How do you grip a protein surface where oily side chains sit right beside charged ones? That is the problem posed by this site on BarA, a signal transduction histidine kinase from Legionella. A helix displays isoleucines, a phenylalanine and a methionine alongside threonines and an arginine, with lysine and glutamate close by, and our 87-residue minibinder has to accommodate them all. The structures and the effects on binding described here come from computer predictions, and none has been measured.

The target sequence is: MSTAKKNILILIVEDNTIAARTAKFIFEMLGCQVEIIENGDNAVDMAKINHYDAICMDIGLPTISGIQACSMIREYEAKNNLHSVPIIAVTGNCSPHEIEEYIAVGMQEVIAKPLTKEKAEHLLSFCRE

The starting binder is: MSKEERRELKKVGKKARKRLRKEVHKGIKRYKEEEGEVYFSEEEIDNIVQGPVMIHEFLFMSHIEPSEVINEEELIREFIEEVVAKQ

Predicted structure:
Amino acid sequence: MSTAKKNILILIVEDNTIAARTAKFIFEMLGCQVEIIENGDNAVDMAKINHYDAICMDIGLPTISGIQACSMIREYEAKNNLHSVPIIAVTGNCSPHEIEEYIAVGMQEVIAKPLTKEKAEHLLSFCRE
Amino acid sequence: MSKEERRELKKVGKKARKRLRKEVHKGIKRYKEEEGEVYFSEEEIDNIVQGPVMIHEFLFMSHIEPSEVINEEELIREFIEEVVAKQ
Repeated sequence: MSTAKKNILILIVEDNTIAARTAKFIFEMLGCQVEIIENGDNAVDMAKINHYDAICMDIGLPTISGIQACSMIREYEAKNNLHSVPIIAVTGNCSPHEIEEYIAVGMQEVIAKPLTKEKAEHLLSFCRE
Repeated sequence: MSKEERRELKKVGKKARKRLRKEVHKGIKRYKEEEGEVYFSEEEIDNIVQGPVMIHEFLFMSHIEPSEVINEEELIREFIEEVVAKQ
């Protein structure tokens, strides 16, 4: 096991404090560093300032939606010639139409709740250096 | 997830919630003894319970024995402290 490297840094965007803390536990158990932000406006600001290996995005955020936050992050990346950070939607229920919308706005994947170890590891598979 | 796995998960969550609610009340009593009087609404207590329940559900789905990865008293205390911080 080599640790010459990386600490994977995940941003959890989730307005429910208990859900956010639970997701943090899961990713920390898998060896990640985790930051939590509770609203979409702040999530966009954090994504501009920090290099996250992935963003775990709750779609139903109260101020701006996770869809809007993703769109703004993608615009910022394009304007600045940056690589697209993996943004993964985590949601309880969504229709195929909603899934298509999430992918169209630039999300990497949609993962249905509840989050399992396998689903969390799948999310981490999108992370690169 | 199969139909049978969803049914078992629901059963696990229900059983865990019942037991954890009792443990949360014990944790709150200990918190008050150590840190001083603080009021917890029923909603706040439900939130404190929900965290450990979700973690137990996650561990069940992941085939991980809880005792291998969590100290339940410490976990409950963390959720109590999280709720207090948001008051």

The binder presents its second and third helices to the target. Helix 2 runs past target residues I18, T22, F25, I26 and M29 and reaches the stretch around K117, while helix 3 faces T17, I18 and R21. Each mutant is compared with the parent, meaning the best design up to that point.

In the I55->R mutant, the predicted bond with the target is much weaker than in the parent. The binder's I55, on helix 2, rests against the ring of target F25, and with arginine there the complex cannot be modelled reliably. A likely reason is that a charged group is costly to bury in a spot that a branched hydrocarbon fills comfortably.

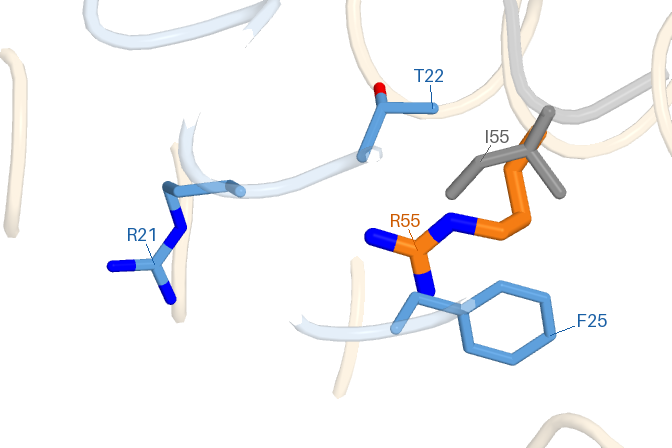
I55->R near target R21, T22 and F25, with the old side chain in gray, the new one in orange and the target's residues in blue. The close-ups each come from a single predicted structure, whose polar contacts are dashed; the text follows the consensus of the predictions, so the two can differ.

F79->L may render the binder far less potent at binding the target. F79 extends from helix 3 to lie against target I18 and R21, and the leucine mutant has no dependable binding position. Leucine is also hydrophobic, so the missing ingredient is probably the reach and flat face of the ring.

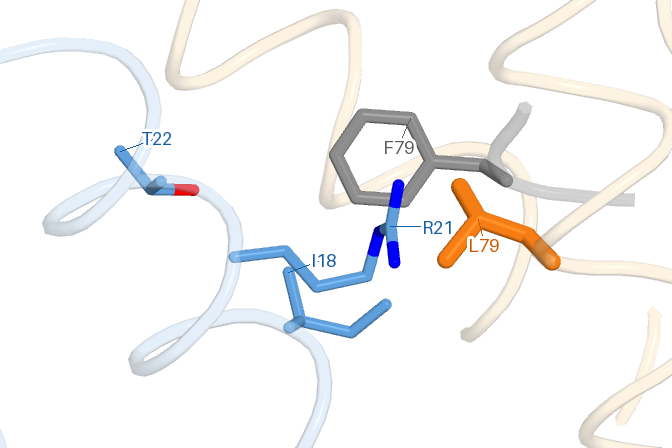
F79->L with target I18, R21 and T22.

Put simply, V83->G is predicted to make this binder stick much less tightly. V83, a turn further along helix 3, only grazes target I18, yet without it the placement of the binder becomes uncertain. So light a contact hardly explains the loss. Glycine's flexibility may loosen the helix that holds F79.

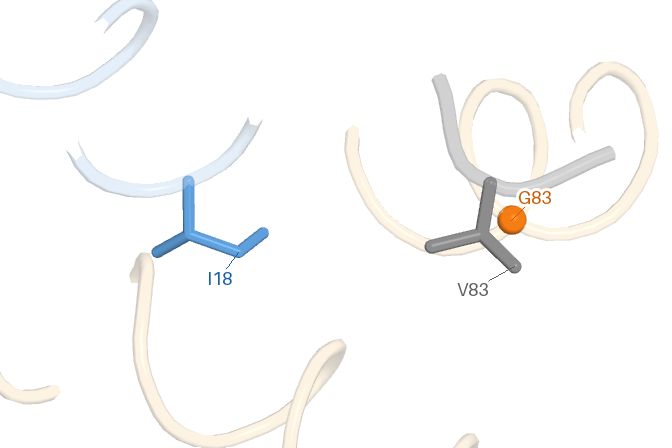
V83->G beside target I18.

With F79->Y, the modelled bond is stronger than in the parent. Tyrosine keeps the ring against target I18 and R21 and adds hydrogen bonds to T22, including its backbone. It seems to preserve the fit of phenylalanine while reaching a polar neighbor. This mutant becomes the parent.

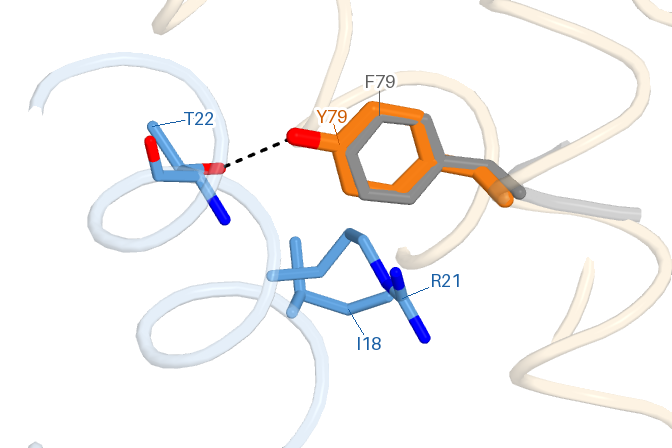
F79->Y among target I18, R21 and T22.

S62->Y is expected to leave the binder far less potent. S62, on helix 2, touches target K117 and, in the starting design, hydrogen-bonds to its backbone. The tyrosine mutant yields no trustworthy complex. Both side chains have a hydroxyl, but tyrosine carries it at the far end of a bulky ring, which probably cannot fit so close to the target's main chain.

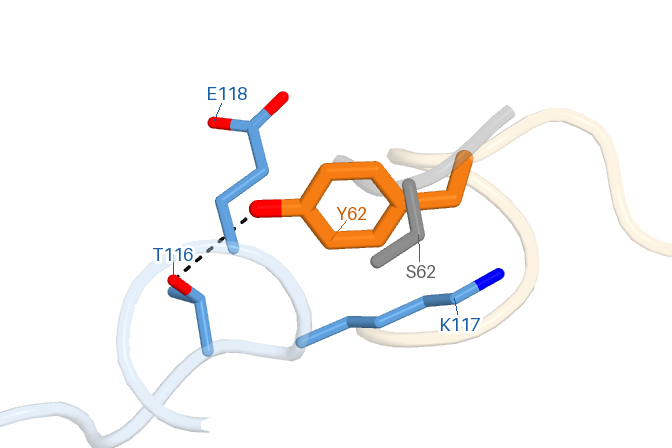
S62->Y near target T116, K117 and E118.

P52->L makes the binder stick more tightly, according to the prediction. Neither proline nor leucine at this helix 2 position keeps up a contact with the target, so the effect looks indirect. Binder N47 gains a hydrogen bond to target N16, and V83 settles against I18. Meanwhile, binder M61 leaves target P114 and T116, and S62 loses its hydrogen bond to the K117 backbone. Proline interrupts a helix's own hydrogen bonding, so replacing it may let helix 2 sit more favorably. The parent now carries F79->Y + P52->L.

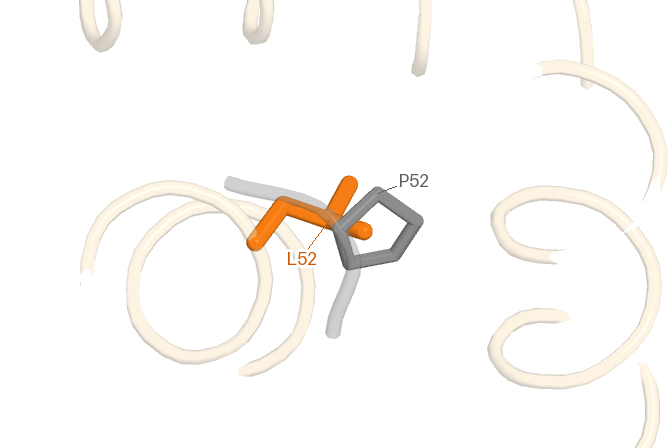
P52->L, with no target residue near enough to be shown.

In the F58->A mutant, the computed bond is far weaker than in the parent. F58 projects from helix 2 into a patch formed by target I26, M29, L30 and K117. Alanine still touches M29 and K117 but loses I26 and L30. Binder L59 picks up M29, while N47 lets go of target N16 and I18. A methyl group apparently leaves too much of this hydrophobic patch uncovered.

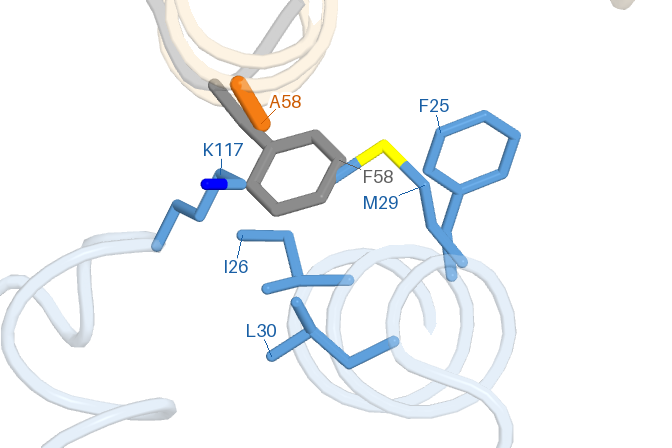
F58->A with target F25, I26, M29, L30 and K117.

F58->I may make the binder much less potent too. Isoleucine offers more hydrocarbon than alanine, but this mutant finds no convincing position on the target. Its side chain branches close to the backbone and is shorter than phenylalanine's, so it may be the wrong shape to reach target I26 and L30.

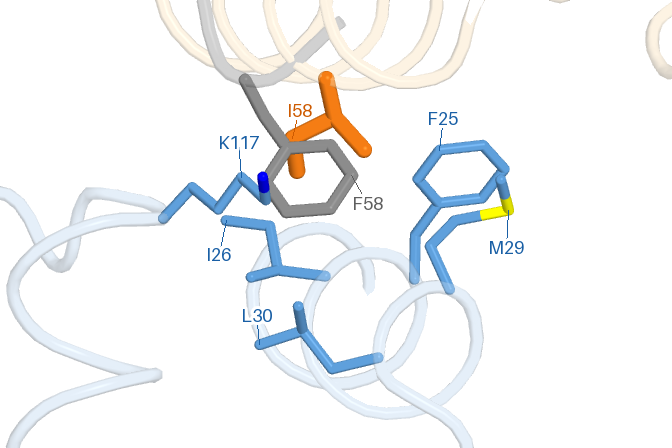
F58->I with target F25, I26, M29, L30 and K117.

Y79->R is predicted to loosen the binder's hold a great deal. The tyrosine's contacts with target I18, R21 and T22 disappear, and the binder docks differently, with R79 forming a salt bridge to target E100. In the original arrangement, arginine would put a positive charge beside target R21, which may be why that arrangement is abandoned.

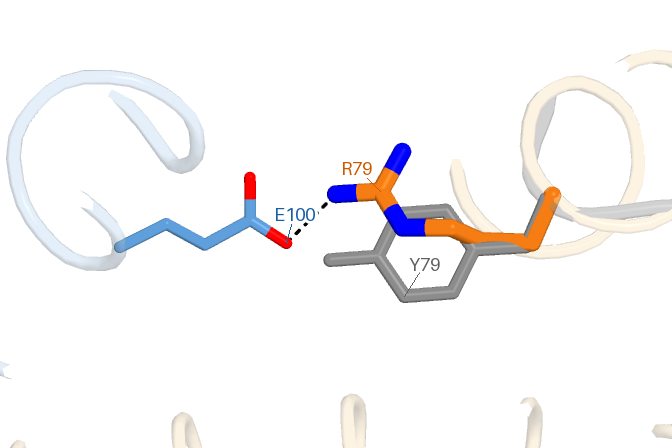
Y79->R and target E100, with the old binder superimposed on the new pose.

For M54->R, the expected bond is much weaker than the parent's. M54, on helix 2, nestles among target T22, P114 and L115, bridging the target's helix and a neighboring loop. With arginine, no reliable complex emerges. Both side chains are long and flexible, which suggests that the trouble is a bulky, charged tip in a largely nonpolar space.

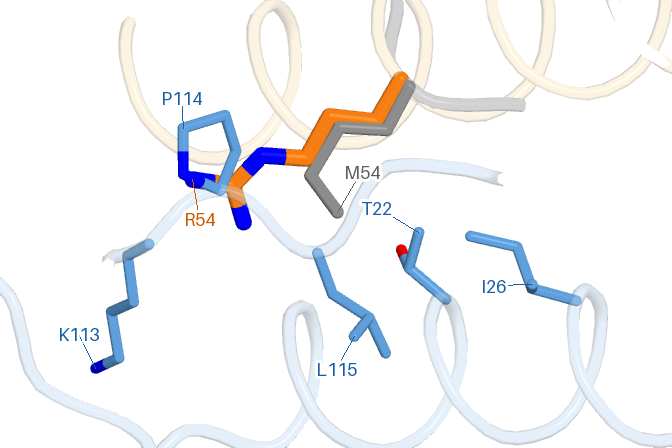
M54->R near target T22, I26, K113, P114 and L115, with the mutant superimposed on the parent's pose.

Y79->K may leave the binder far less potent than the parent. As with arginine, the binding arrangement changes, and the new side chain pairs with target E100 instead of lying against I18 and R21. A salt bridge can look attractive in isolation, but here it seems a poor exchange for the interface that the ring supports.

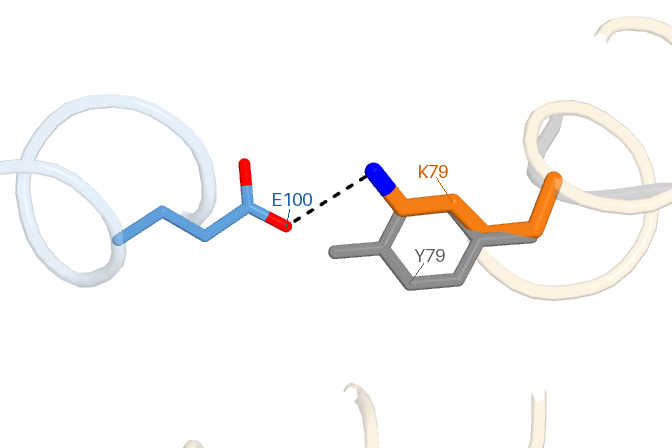
Y79->K and target E100, with the old binder overlaid on the new pose.

Put simply, E82->Q should let the binder stick about as well as before, going by the prediction. E82, on helix 3, lies against target R21 and forms a salt bridge with it. Glutamine has nearly the same shape and keeps the contact but loses the charge pairing. That pairing appears to add little, perhaps because water competes for it. The parent keeps E82.

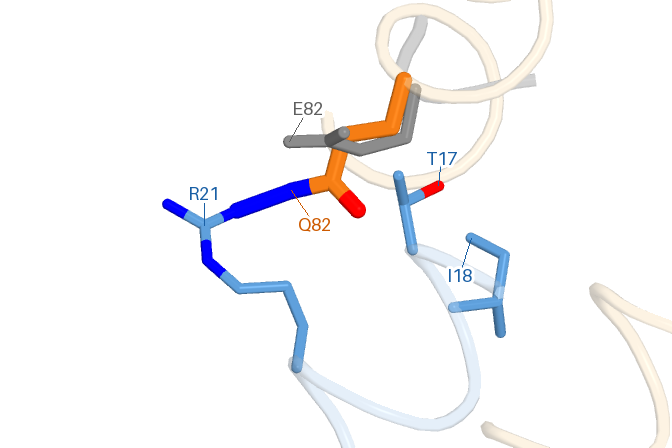
E82->Q beside target T17, I18 and R21.

In the F58->M mutant, the modelled bond is far weaker than in the parent. Methionine keeps target I26, M29 and K117, adds F25 and T116, and loses L30. Elsewhere, binder M61 meets target T116 and E82 meets T17, while N47 parts from N16 and I18. These contacts alone do not explain so large a drop. Taken with alanine and isoleucine, the result suggests that this patch needs a broad, rigid ring.

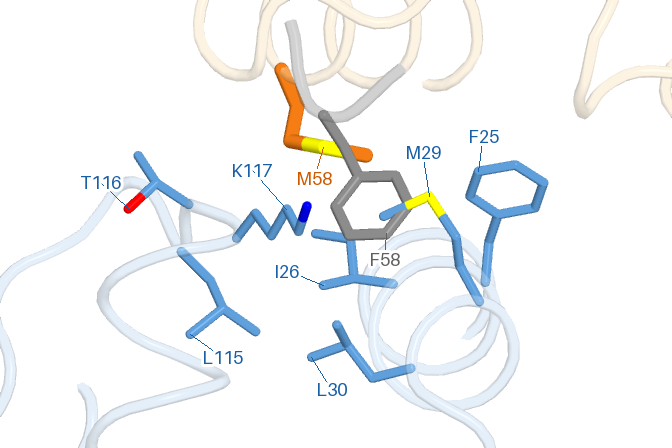
F58->M with target F25, I26, M29, L30, L115, T116 and K117.

Y79->V is expected to cut the binder's potency sharply. The tyrosine spans target I18, R21 and T22, whereas the valine mutant cannot be placed with any certainty. Valine is probably too short to cover that surface, in keeping with the leucine result.

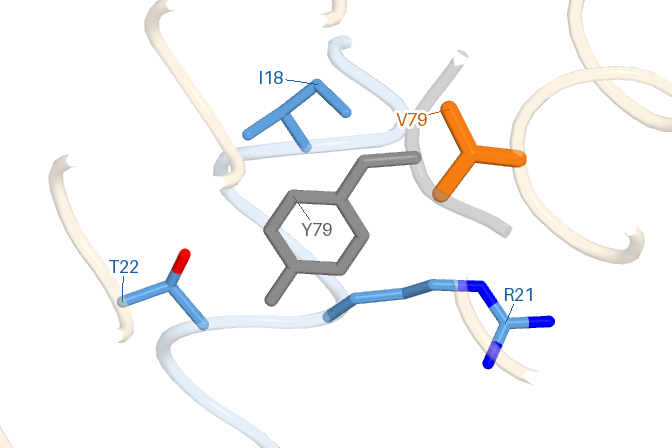
Y79->V with target I18, R21 and T22.

Y79->T makes the binder stick much less tightly in the prediction. Once again there is no dependable complex. Threonine has a hydroxyl, as tyrosine does, but holds it on a valine-sized side chain, presumably too far from target T22 and with no ring to cover I18 and R21.

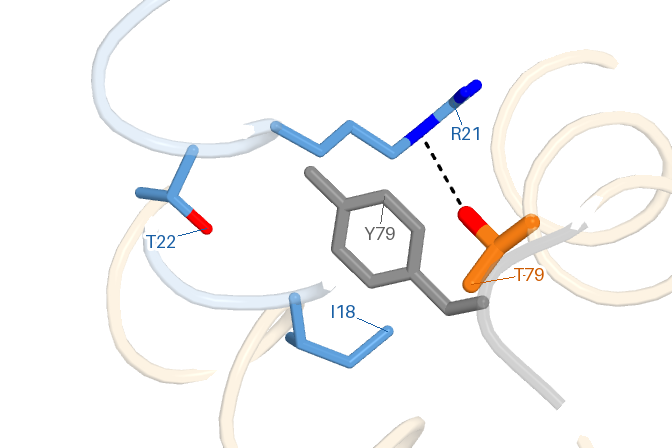
Y79->T with target I18, R21 and T22.

With Y79->W, the computed bond is stronger than in the parent. Tryptophan lies against target I18, R21 and T22 without the tyrosine's hydrogen bonds. Binder E82 gains a contact with target T17, and N47 loses N16 and I18, as it does in the F58->A and F58->M mutants, so that loss is a poor guide to the outcome. The larger ring system seems to more than repay the missing hydrogen bonds, pointing to aromatic surface as the main need here. W79 goes into the parent, alongside L52.

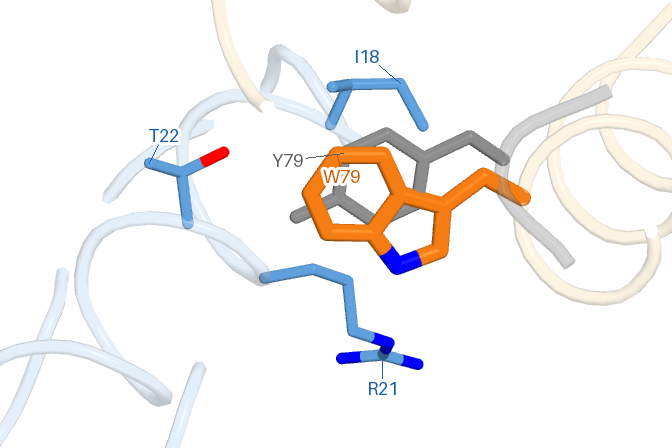
Y79->W among target I18, R21 and T22.

K86->H may leave the binder about as potent as the parent. K86, at the end of helix 3, forms a salt bridge with target E38. Histidine makes a hydrogen bond to E38 instead and touches T17, which binder E82 gives up. One polar contact seems to stand in for another at this edge of the interface, and the parent keeps K86.

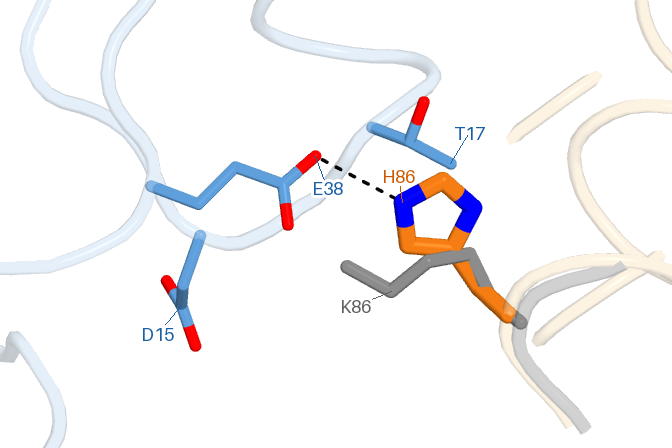
K86->H near target D15, T17 and E38.

The best design overall is the starting binder with P52->L + F79->W. It is predicted to bind far better than the start, and its interface is modelled with confidence.

Its sequence is: MSKEERRELKKVGKKARKRLRKEVHKGIKRYKEEEGEVYFSEEEIDNIVQGLVMIHEFLFMSHIEPSEVINEEELIREWIEEVVAKQ

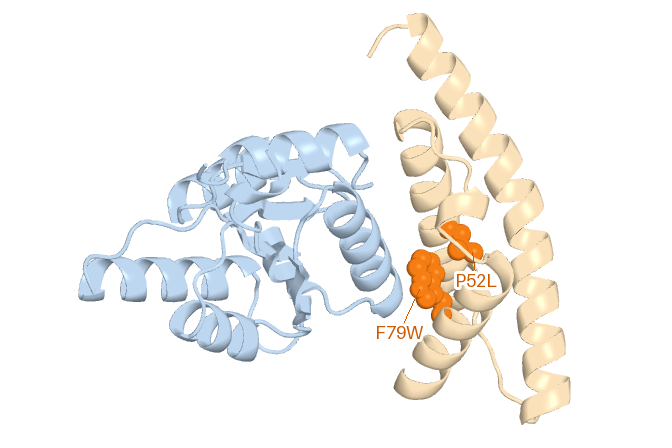
The final complex, with the target in pale blue, the binder in pale orange and the side chains that differ from the start as orange spheres.

So what does this target want? The predictions favor aromatic anchors on both contacting helices. At binder position 79, against target I18, R21 and T22, tryptophan does best, followed by tyrosine and then phenylalanine. At position 58, against target I26, M29, L30 and K117, phenylalanine beats every replacement tried. Around these anchors, the predictions favor nonpolar side chains: M54 against target T22, P114 and L115, I55 against F25, and V83 against I18. Binder L59 and I70 also cover F25, and I48 meets I18, though none of these is tested by mutation. Position 62 appears to need a small side chain beside target K117, and position 52 does better with leucine than with proline, despite making no lasting contact.

The polar positions 82 and 86 are more forgiving, as either can give up its salt bridge with little predicted change. What the predictions argue against is a nonaromatic residue at either anchor, positive charge at 54, 55 or 79, a bulky ring at 62, and glycine at 83.